Interviewer: The target is preprotein translocase subunit SecA from Burkholderia, with this sequence: MMLTPHELSTLLCVARSPEGVDVANPEFASLVEMGLAMTVDRGQPSVPGSLLTSRGRALLERIACARASGARRH

The starting antibody Fv is: VH: EVQLVQSGAEVKKPGESLKISCKGSGYTSTSPEIGWVRQMPGKGLEWMGIINVDTSAKRYSPSFQGQVTISADKSITTAYLQWSSLKASDTAMYYCARVMTESGSSAYDLWGQGTLVTVSS VL: DIVMTQTPLSSPVTLGQPASISCRSSQSLVDFEGILLLSWLQQRPGQPPRLLIYEGSKRASGVPDRFSGSGAGTDFTLKISRVEAEDVGVYYCMQTARNPYTFGGGTKVEIK

Modelled complex:
């Protein structure tokens, strides 16, 4: 397993509240390196999910599906 | 049917600017990510970068950062690759490709026909 | 950068015989959920690349079942069970596990 709790938390923030994401944040840089997120040019508006890649979005969908199943929470 | 149609071949001189295009048609709303790939004559494939056409979020290969500009126009479902000052070493075939929408793999499942760029004195 | 090393550089094959192409990555291409971020592309002479295999072993739509992909971690193989004339071209492995995305150097398959 390669995604840390902080990276997961940052990925969720990118999906929900991208305006609160600090692009200098090491966790955000790690998400970009892994192909889960990308950047916009300075001054461009950020809307929910706009910084996710399709791979990042697919990952969040799988996590949401697993949690709804209730199989492994704890 | 979904297609990527690239602009036509270009013959340029060193120092000239150029902007080539990759237009999506059909249903592209579920995967708006378009990558650019260079193939120099007789050589292999080189990844240049990727853009989300809907948001203009992008990444560059470090080898191409600052050498080209990748951009998009959402209103016509088009990605662009642009040089401010061409060099002879930019002579190559340039492909655009779409990221597969149904997989987390980021594989490129649809490719444009290519744009041949020739830069010579 | 993840280095992708392909062997052989050239693979002359008799029609109807198998071909095997190897690709090795400098780092693991498996993500935290076990997805192998490795694809195989075919480029026929004068044509753009075409996706054959994604996630290491899944065939793309319209790809004949004579093409199969296998491997784990850092060592990957594309096999063509019975080479046909239309299979002539250059084959590339590609990783999408880490930025920048990188390709192998290519393997030319030709009829002998």
């Amino acid at each position: 397993m390669m995604l840390t709790p902080h990276e997961l938390s940052t990925l969720l923030c990118v999906a929900r509240s991208p305006e609160g994401v600090d692009v200098a944040n090491p966790e955000f840089a790690s998400l970009v390196e892994m192909g889960l997120a990308m950047t916009v040019d300075r001054g461009q508006p950020s809307v929910p999910g706009s910084l996710l890649t399709s791979r990042g979005r697919a990952l969040l969908e799988r996590i949401a599906c697993a949690r709804a199943s209730g199989a492994r929470r704890h | 049917e979904v297609q990527l149609v690239q602009s036509g071949a270009e013959v340029k001189k060193p120092g000239e600017s150029l902007k080539i295009s990759c237009k999506g048609s059909g249903y592209t709303s579920t995967s708006p990510e378009i990558g650019w790939v260079r193939q120099m004559p007789g050589k292999g494939l080189e990844w240049m970068g990727i853009i989300n056409v809907d948001t203009s979020a992008k990444r560059y290969s470090p080898s191409f950062q600052g050498q080209v500009t990748i951009s998009a126009d959402k209103s016509i479902t088009t990605a662009y690759l642009q040089w401010s000052s061409l060099k002879a070493s930019d002579t190559a075939m340039y492909y655009c490709a779409r990221v597969m929408t149904e997989s987390g793999s980021s594989a490129y499942d649809l490719w444009g026909q290519g744009t041949l760029v020739t830069v010579s004195s | 950068d993840i280095v992708m090393t392909q062997t052989p550089l050239s693979s002359p094959v008799t029609l109807g015989q198998p071909a095997s192409i190897s690709c090795r990555s400098s780092q693991s291409l498996v993500d935290f959920e076990g997805i192998l971020l490795l694809s195989w592309l075919q480029q026929r002479p004068g044509q753009p690349p075409r996706l054959l295999i994604y996630e290491g072993s899944k065939r793309a739509s319209g790809v004949p079942d004579r093409f199969s992909g296998s491997g784990a971690g850092t060592d990957f193989t594309l096999k063509i069970s019975r080479v046909e004339a239309e299979d002539v071209g250059v084959y590339y492995c590609m990783q999408t596990a880490r930025n920048p995305y990188t390709f192998g150097g290519g393997t030319k398959v030709e009829i002998k």

Designer: Every structure and binding effect discussed here is predicted rather than measured.

Interviewer: With each chain numbered sequentially and target residues unprefixed, H:E33 touches M38, T53 and S54 and hydrogen-bonds to the S54 backbone, while H:A57 rests against M38. By your estimate, does H:E33S/H:A57D strengthen, weaken or preserve binding?

Designer: Weakens, by this estimate, so the start remains the working design. No reliable pose emerges. Serine may be too short to reach S54, and aspartate may be unwelcome beside a nonpolar methionine, but their effects can't be separated.

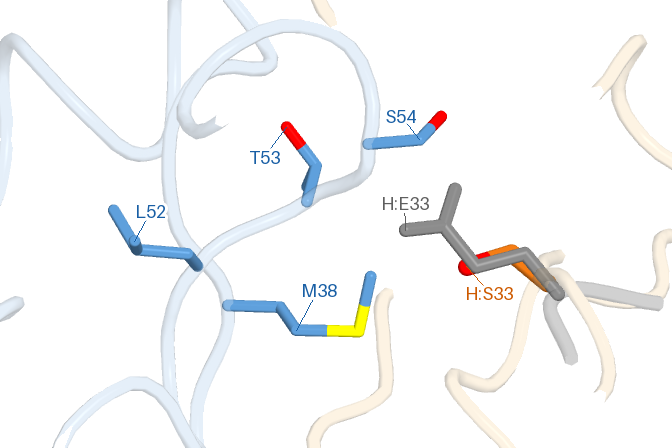
H:E33S is overlaid on the earlier pose near M38, T53 and S54, with the old side chain gray, the new one orange and target residues blue. Throughout, dashed lines are the polar contacts of just the one model drawn; some don't hold up in repeat predictions, and the text doesn't count them.

Interviewer: On the light chain, L:E33 touches target L59 and forms a salt bridge with R62. How would H:E33S/L:E33W change the interaction?

Designer: It would be expected to weaken it, so both are dropped. The pose is uncertain, though tryptophan cannot form that salt bridge. H:E33S is common to both weaker designs, which makes it suspect without isolating it.

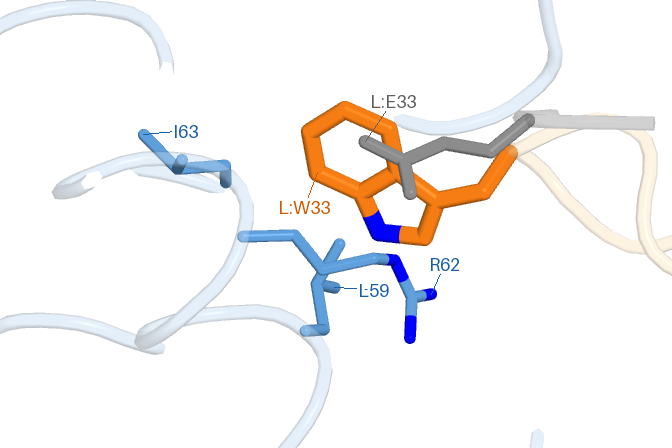
L:E33W is overlaid on the earlier pose near target L59, R62 and I63.

Interviewer: H:S56 grazes T39 and V40, next to where H:A57 meets M38. Does H:S56A/H:A57V weaken the interaction?

Designer: Yes, the prediction is weaker, and the working design stands. The new contacts can't be placed with confidence. Branched valine might crowd M38, or losing the serine hydroxyl might unsettle this loop, CDR-H2.

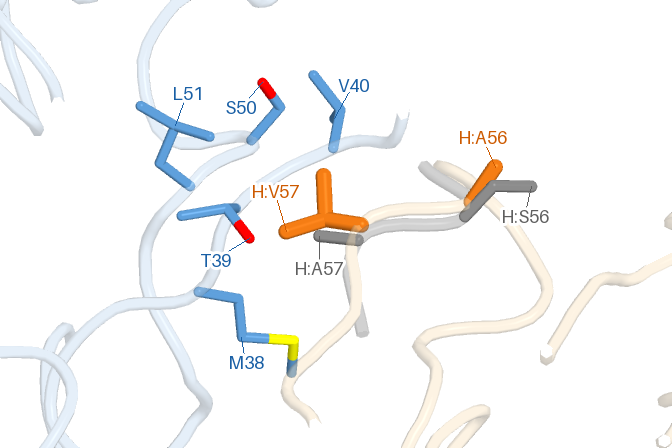
H:S56A/H:A57V is shown with target M38, T39 and V40.

Interviewer: L:Y101, in CDR-L3, has no consistent contact with the target. True or false: L:Y101A binds less tightly than the working design.

Designer: False; predicted binding is roughly equal, and tyrosine stays. Alanine has no lasting contact either. Elsewhere, hydrogen bonds appear from L:F32 to M1 and from L:N99 to V32, while one from H:G104 to R55 disappears. Those shifts may offset each other.

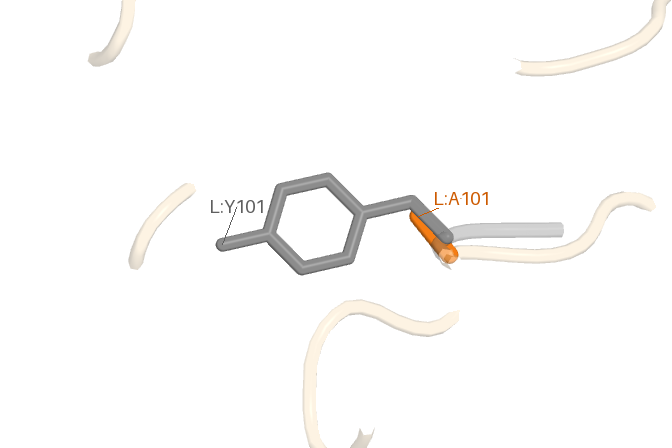
L:Y101A is shown with no target residue near enough to draw.

Interviewer: H:T55 touches S50 and hydrogen-bonds to its backbone. L:N99 touches target E33, and their backbones share a hydrogen bond. Would you estimate that H:T55L/L:N99K strengthens, weakens or preserves binding?

Designer: Weakens, by this estimate, and neither is kept. Without a dependable pose, the cause is open. Leucine gives up a hydrogen-bonding side chain, and lysine is not guaranteed a salt bridge just because a glutamate is nearby.

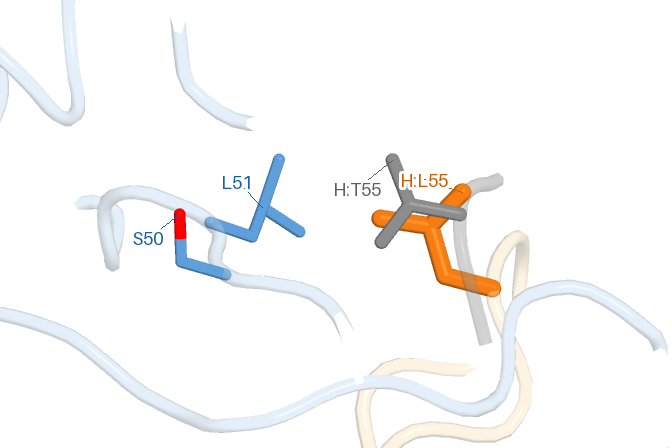
H:T55L is shown beside target S50 and L51.

Interviewer: H:V99, in CDR-H3, only brushes S54. How would H:V99P change the interaction?

Designer: It likely wouldn't change it, according to the model, so valine stays. Proline makes no steady contact. H:E33 loses its packing against S54 and H:G104 its bond to R55, while L:F32 gains a backbone bond with M1. Valine's faint contact seems to contribute little.

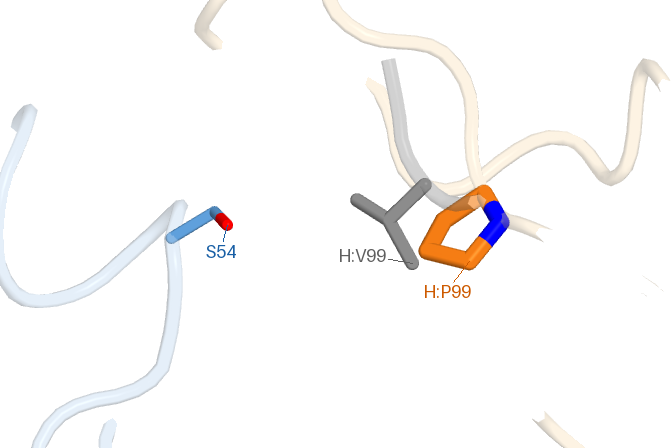
H:V99P is shown near target S54.

Interviewer: In CDR-L1, L:F32 lies against target M1, M2, L3 and L59. L:T96 has no regular partner, and L:N99 pairs with the target E33 backbone. Does L:F32V/L:T96N/L:N99Q weaken the interaction?

Designer: No, the modelled interaction tightens, and this becomes the working design. L:V32 forms backbone hydrogen bonds with M1 and M2 while touching M2, L3 and L59. L:Q99 preserves the E33 contacts, L:N96 has no steady partner here, and H:R59 comes away from M38. Perhaps the smaller valine lets the backbones approach, but no single replacement can take the credit.

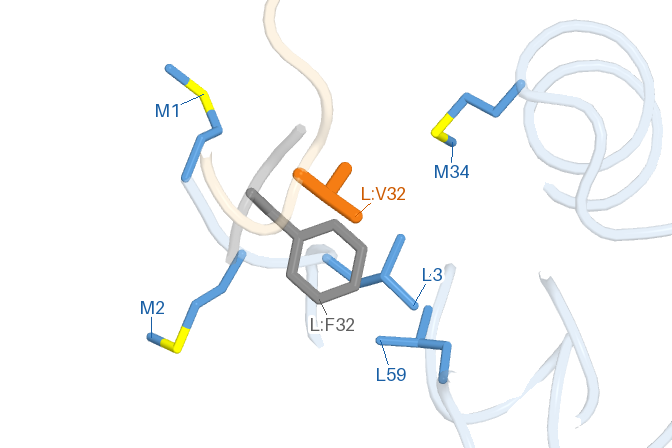
L:F32V is shown among target M1, M2, L3, M34 and L59.

Interviewer: L:E33 now lies against target L59 and R62, salt-bridging to the latter. True or false: L:E33I binds less tightly than the working design.

Designer: False; computed binding is roughly equal, and glutamate stays. Isoleucine touches both residues without the salt bridge. Nonpolar contact with the leucine and the arginine's carbon chain may make up for the lost charge pairing.

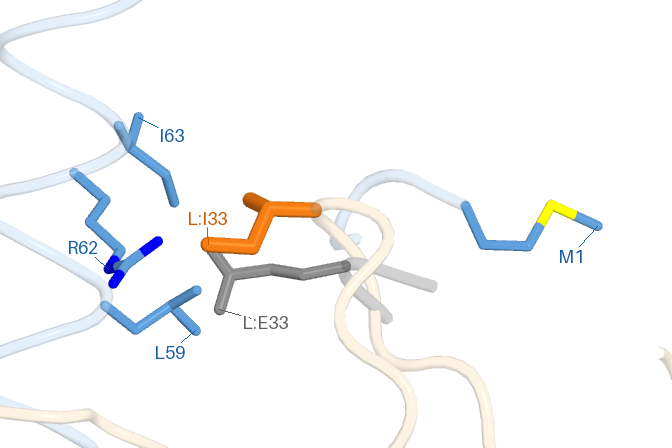
L:E33I is shown with target M1, L59, R62 and I63.

Interviewer: H:G104, in CDR-H3, only skims the helical residues R55 and A58. What's your estimate: does H:G104Y strengthen, weaken or preserve binding?

Designer: Strengthens, by this estimate, and it is carried forward. Tyrosine lies against target R55 and L59, and its backbone hydrogen-bonds to R55. H:S105 also gains a backbone bond to R55, L:L37 meets that arginine, and L:V32 reaches M1. The ring probably covers helix surface that glycine left bare. The gains apparently outweigh losing the L:D31 salt bridge to R55 and H:E33's packing against S54.

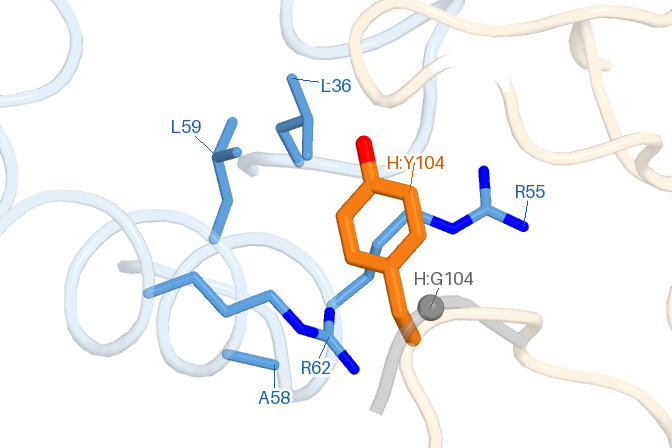
H:G104Y is shown with target R55, A58, L59 and R62.

Interviewer: H:I50 lightly contacts M38, H:A57 now sits against target M38, V40 and L51, and L:Q99 holds the E33 backbone. How would H:I50Y/H:A57T/L:Q99Y change the interaction?

Designer: It would weaken it greatly, the prediction says, so all are discarded. No trustworthy pose is available. Each replacement adds bulk, so crowding is plausible, especially around M38.

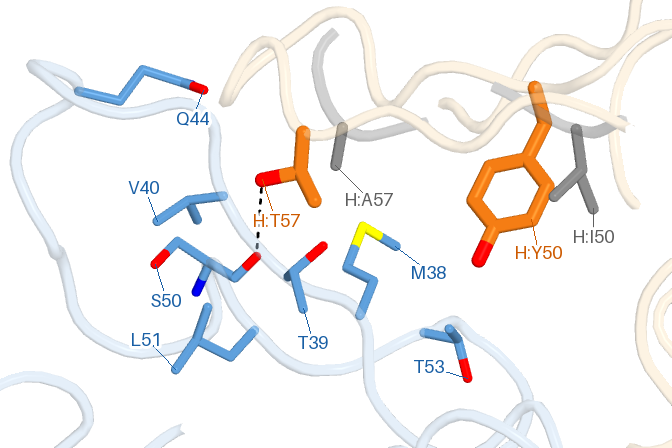
H:I50Y/H:A57T is shown with target M38, V40, L51 and T53.

Interviewer: H:S106 hydrogen-bonds to R55, while H:A57 and L:Q99 have those same partners. Does H:A57H/H:S106Y/L:Q99I weaken the interaction?

Designer: Yes, predicted binding falls sharply, and the working design is unchanged. Again the geometry is unresolved. Histidine may not fit alanine's space, and tyrosine may disrupt the bonding around R55, but I can't apportion the loss.

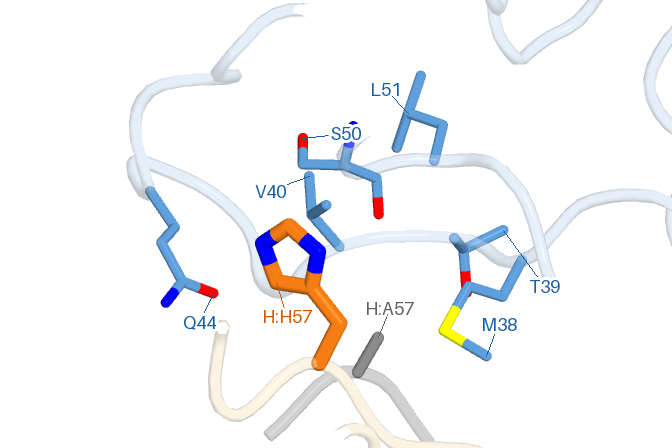
H:A57H is shown near target M38, T39, V40 and L51.

Interviewer: Take H:A57 alone, against the strand residues M38, V40 and L51. True or false: H:A57Y binds less tightly than the working design.

Designer: True, it is predicted to bind far less tightly, so alanine stays. Yet tyrosine keeps those partners, adds Q44 and S50, and hydrogen-bonds to the P45 backbone, while H:I50 and H:N52 settle against M38. The contacts don't explain the loss. Every design enlarging this alanine has fared worse, so I infer that making room here carries a cost.

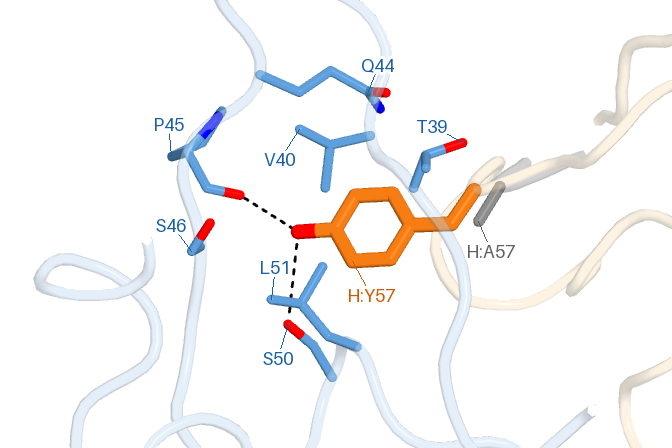
H:A57Y is shown among target V40, Q44, P45, S50 and L51.

Interviewer: Nearby, H:T55 now rests against target L51. Do you estimate that H:T55Q strengthens, weakens or preserves binding?

Designer: Strengthens, by this estimate, and it joins the working design. Glutamine keeps the L51 contact and hydrogen-bonds to R42, probably helped by its longer reach. Packing also appears between H:E33 and S54, H:N52 and L51, and H:S106 and R55, so the benefit may be spread across the interface.

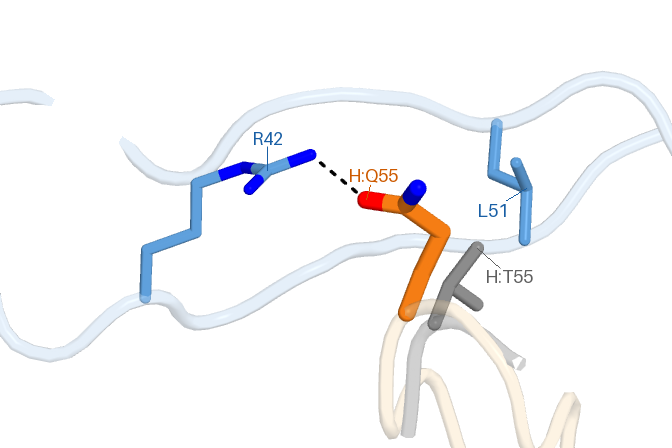
H:T55Q is shown with target R42 and L51.

Interviewer: With H:N52 against target L51 and L:Q99 bonded to the E33 backbone, how would H:N52D/L:Q99V change the interaction?

Designer: It would weaken it severely in the model, so neither is adopted. Valine keeps the backbone bond and touches E33, whereas aspartate leaves L51 and only grazes M38. H:E33 loses packing against S54, and H:S106 trades packing for a hydrogen bond at R55, though L:E33 and L:R98 gain contact. Partly burying aspartate's charge could be the cost, but that replacement isn't isolated.

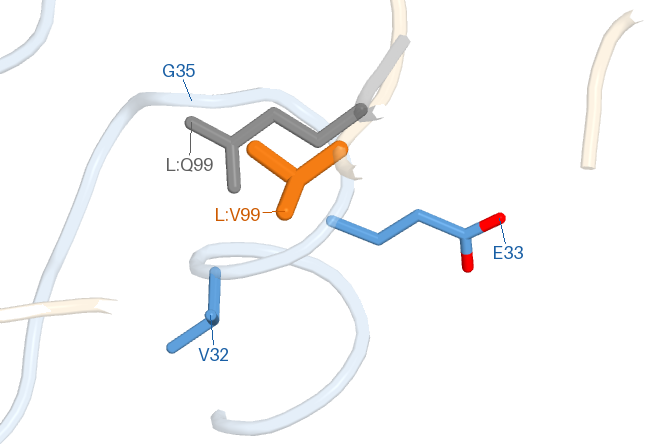
L:Q99V is shown beside target V32, E33 and G35.

Interviewer: Does H:N52H, at that same contact with target L51, weaken the interaction?

Designer: No, the computed interaction is essentially unaffected, and asparagine stays. Histidine still meets L51, although H:E33 loses its packing against S54. The position appears to accept a larger polar side chain that is mostly uncharged.

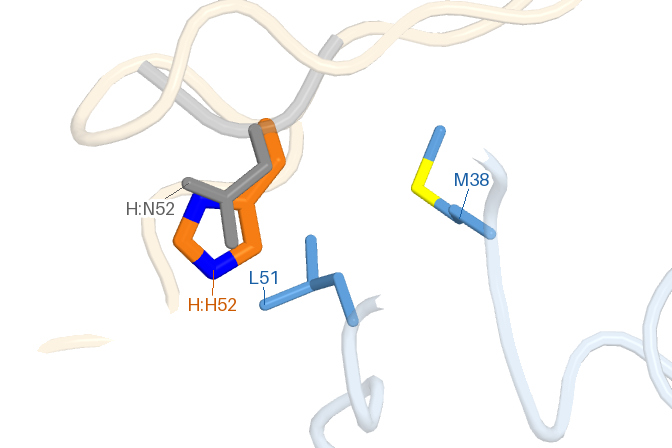
H:N52H is shown near target M38 and L51.

Interviewer: L:L37 leans on R55, and L:A97 lightly touches target E33, M34 and R55. True or false: L:L37M/L:A97V binds less tightly than the working design.

Designer: False; it is predicted to bind more tightly, and both are kept. Their partners are unchanged, while L:R98 gains contact with target E33 and L:V32 loses L59. That hardly explains the gain. Flexible methionine might fit R55 better, or valine might brace CDR-L3.

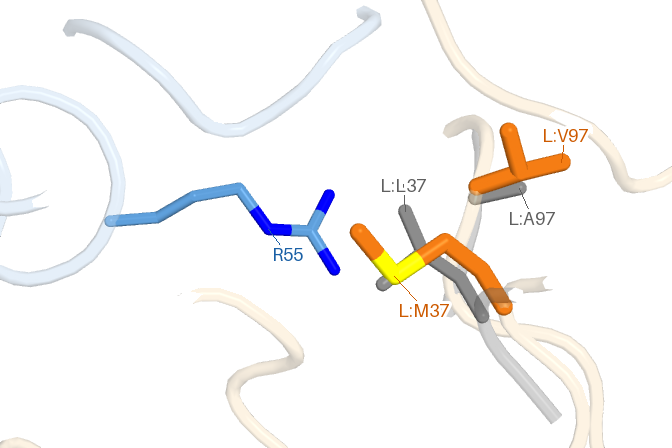
L:L37M/L:A97V is shown with target R55.

Interviewer: H:S105 and L:N96 now both hydrogen-bond to R55 through their backbones, and L:E33 touches target L59 and salt-bridges to R62. By your estimate, does H:S105L/L:E33Y/L:N96F strengthen, weaken or preserve binding?

Designer: Weakens, by this estimate, so none is kept. Leucine and phenylalanine retain the backbone bonds and press against R55, with leucine also reaching S54. L:Y33 touches L59 and R62 without a salt bridge, and L:V32 gains M34. However, H:Y104 loses its hold on R55, A58 and L59, suggesting that the added bulk displaces a more valuable contact.

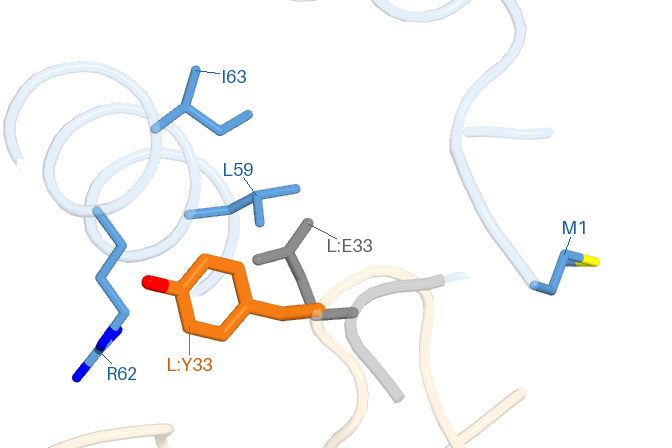
L:E33Y is shown with target M1, L59, R62 and I63.

Interviewer: Which design is best overall?

Designer: The one carrying H:T55Q/H:G104Y/L:F32V/L:L37M/L:T96N/L:A97V/L:N99Q. It is predicted to bind far better than the start, with a confidently modelled interface. Its sequence is: VH: EVQLVQSGAEVKKPGESLKISCKGSGYTSTSPEIGWVRQMPGKGLEWMGIINVDQSAKRYSPSFQGQVTISADKSITTAYLQWSSLKASDTAMYYCARVMTESYSSAYDLWGQGTLVTVSS VL: DIVMTQTPLSSPVTLGQPASISCRSSQSLVDVEGILMLSWLQQRPGQPPRLLIYEGSKRASGVPDRFSGSGAGTDFTLKISRVEAEDVGVYYCMQNVRQPYTFGGGTKVEIK

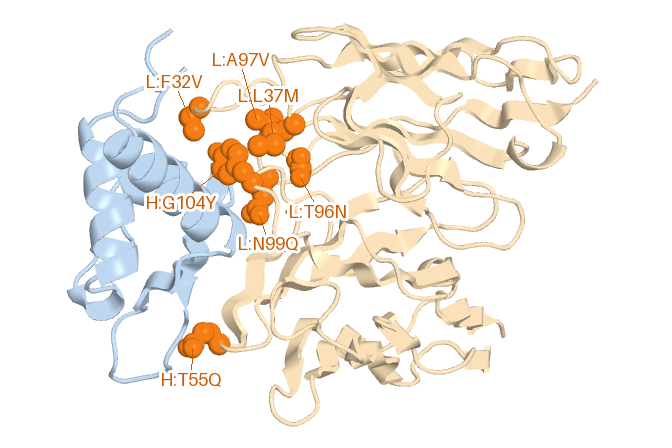
The final complex shows the target in pale blue and the binder in pale orange, with side chains that differ from the start as orange spheres.

Interviewer: What does this target want from a binder?

Designer: On the target helix, the predictions favor an aromatic ring, H:Y104, across R55, A58, L59 and R62. R55 also takes backbone hydrogen bonds from H:S105 and L:N96, with H:S106 and L:M37 alongside. L:E33 pairs with R62, though isoleucine serves about equally well.

On the strands, they favor small H:A57 against M38 and V40, and neutral polar residues, H:N52 and H:Q55, against L51. The glutamine helps on its own, although its R42 bond is absent from the final model. They also favor retaining H:E33 for hydrogen bonds to S54, compact L:V32 for backbone pairing with M2, and L:Q99 on the backbone of target E33, whose charge L:R98 matches.

They argue against enlarging H:A57 and, less certainly because those replacements came in groups, against shortening H:E33, putting a negative charge at H:N52, or crowding H:Y104 off the helix.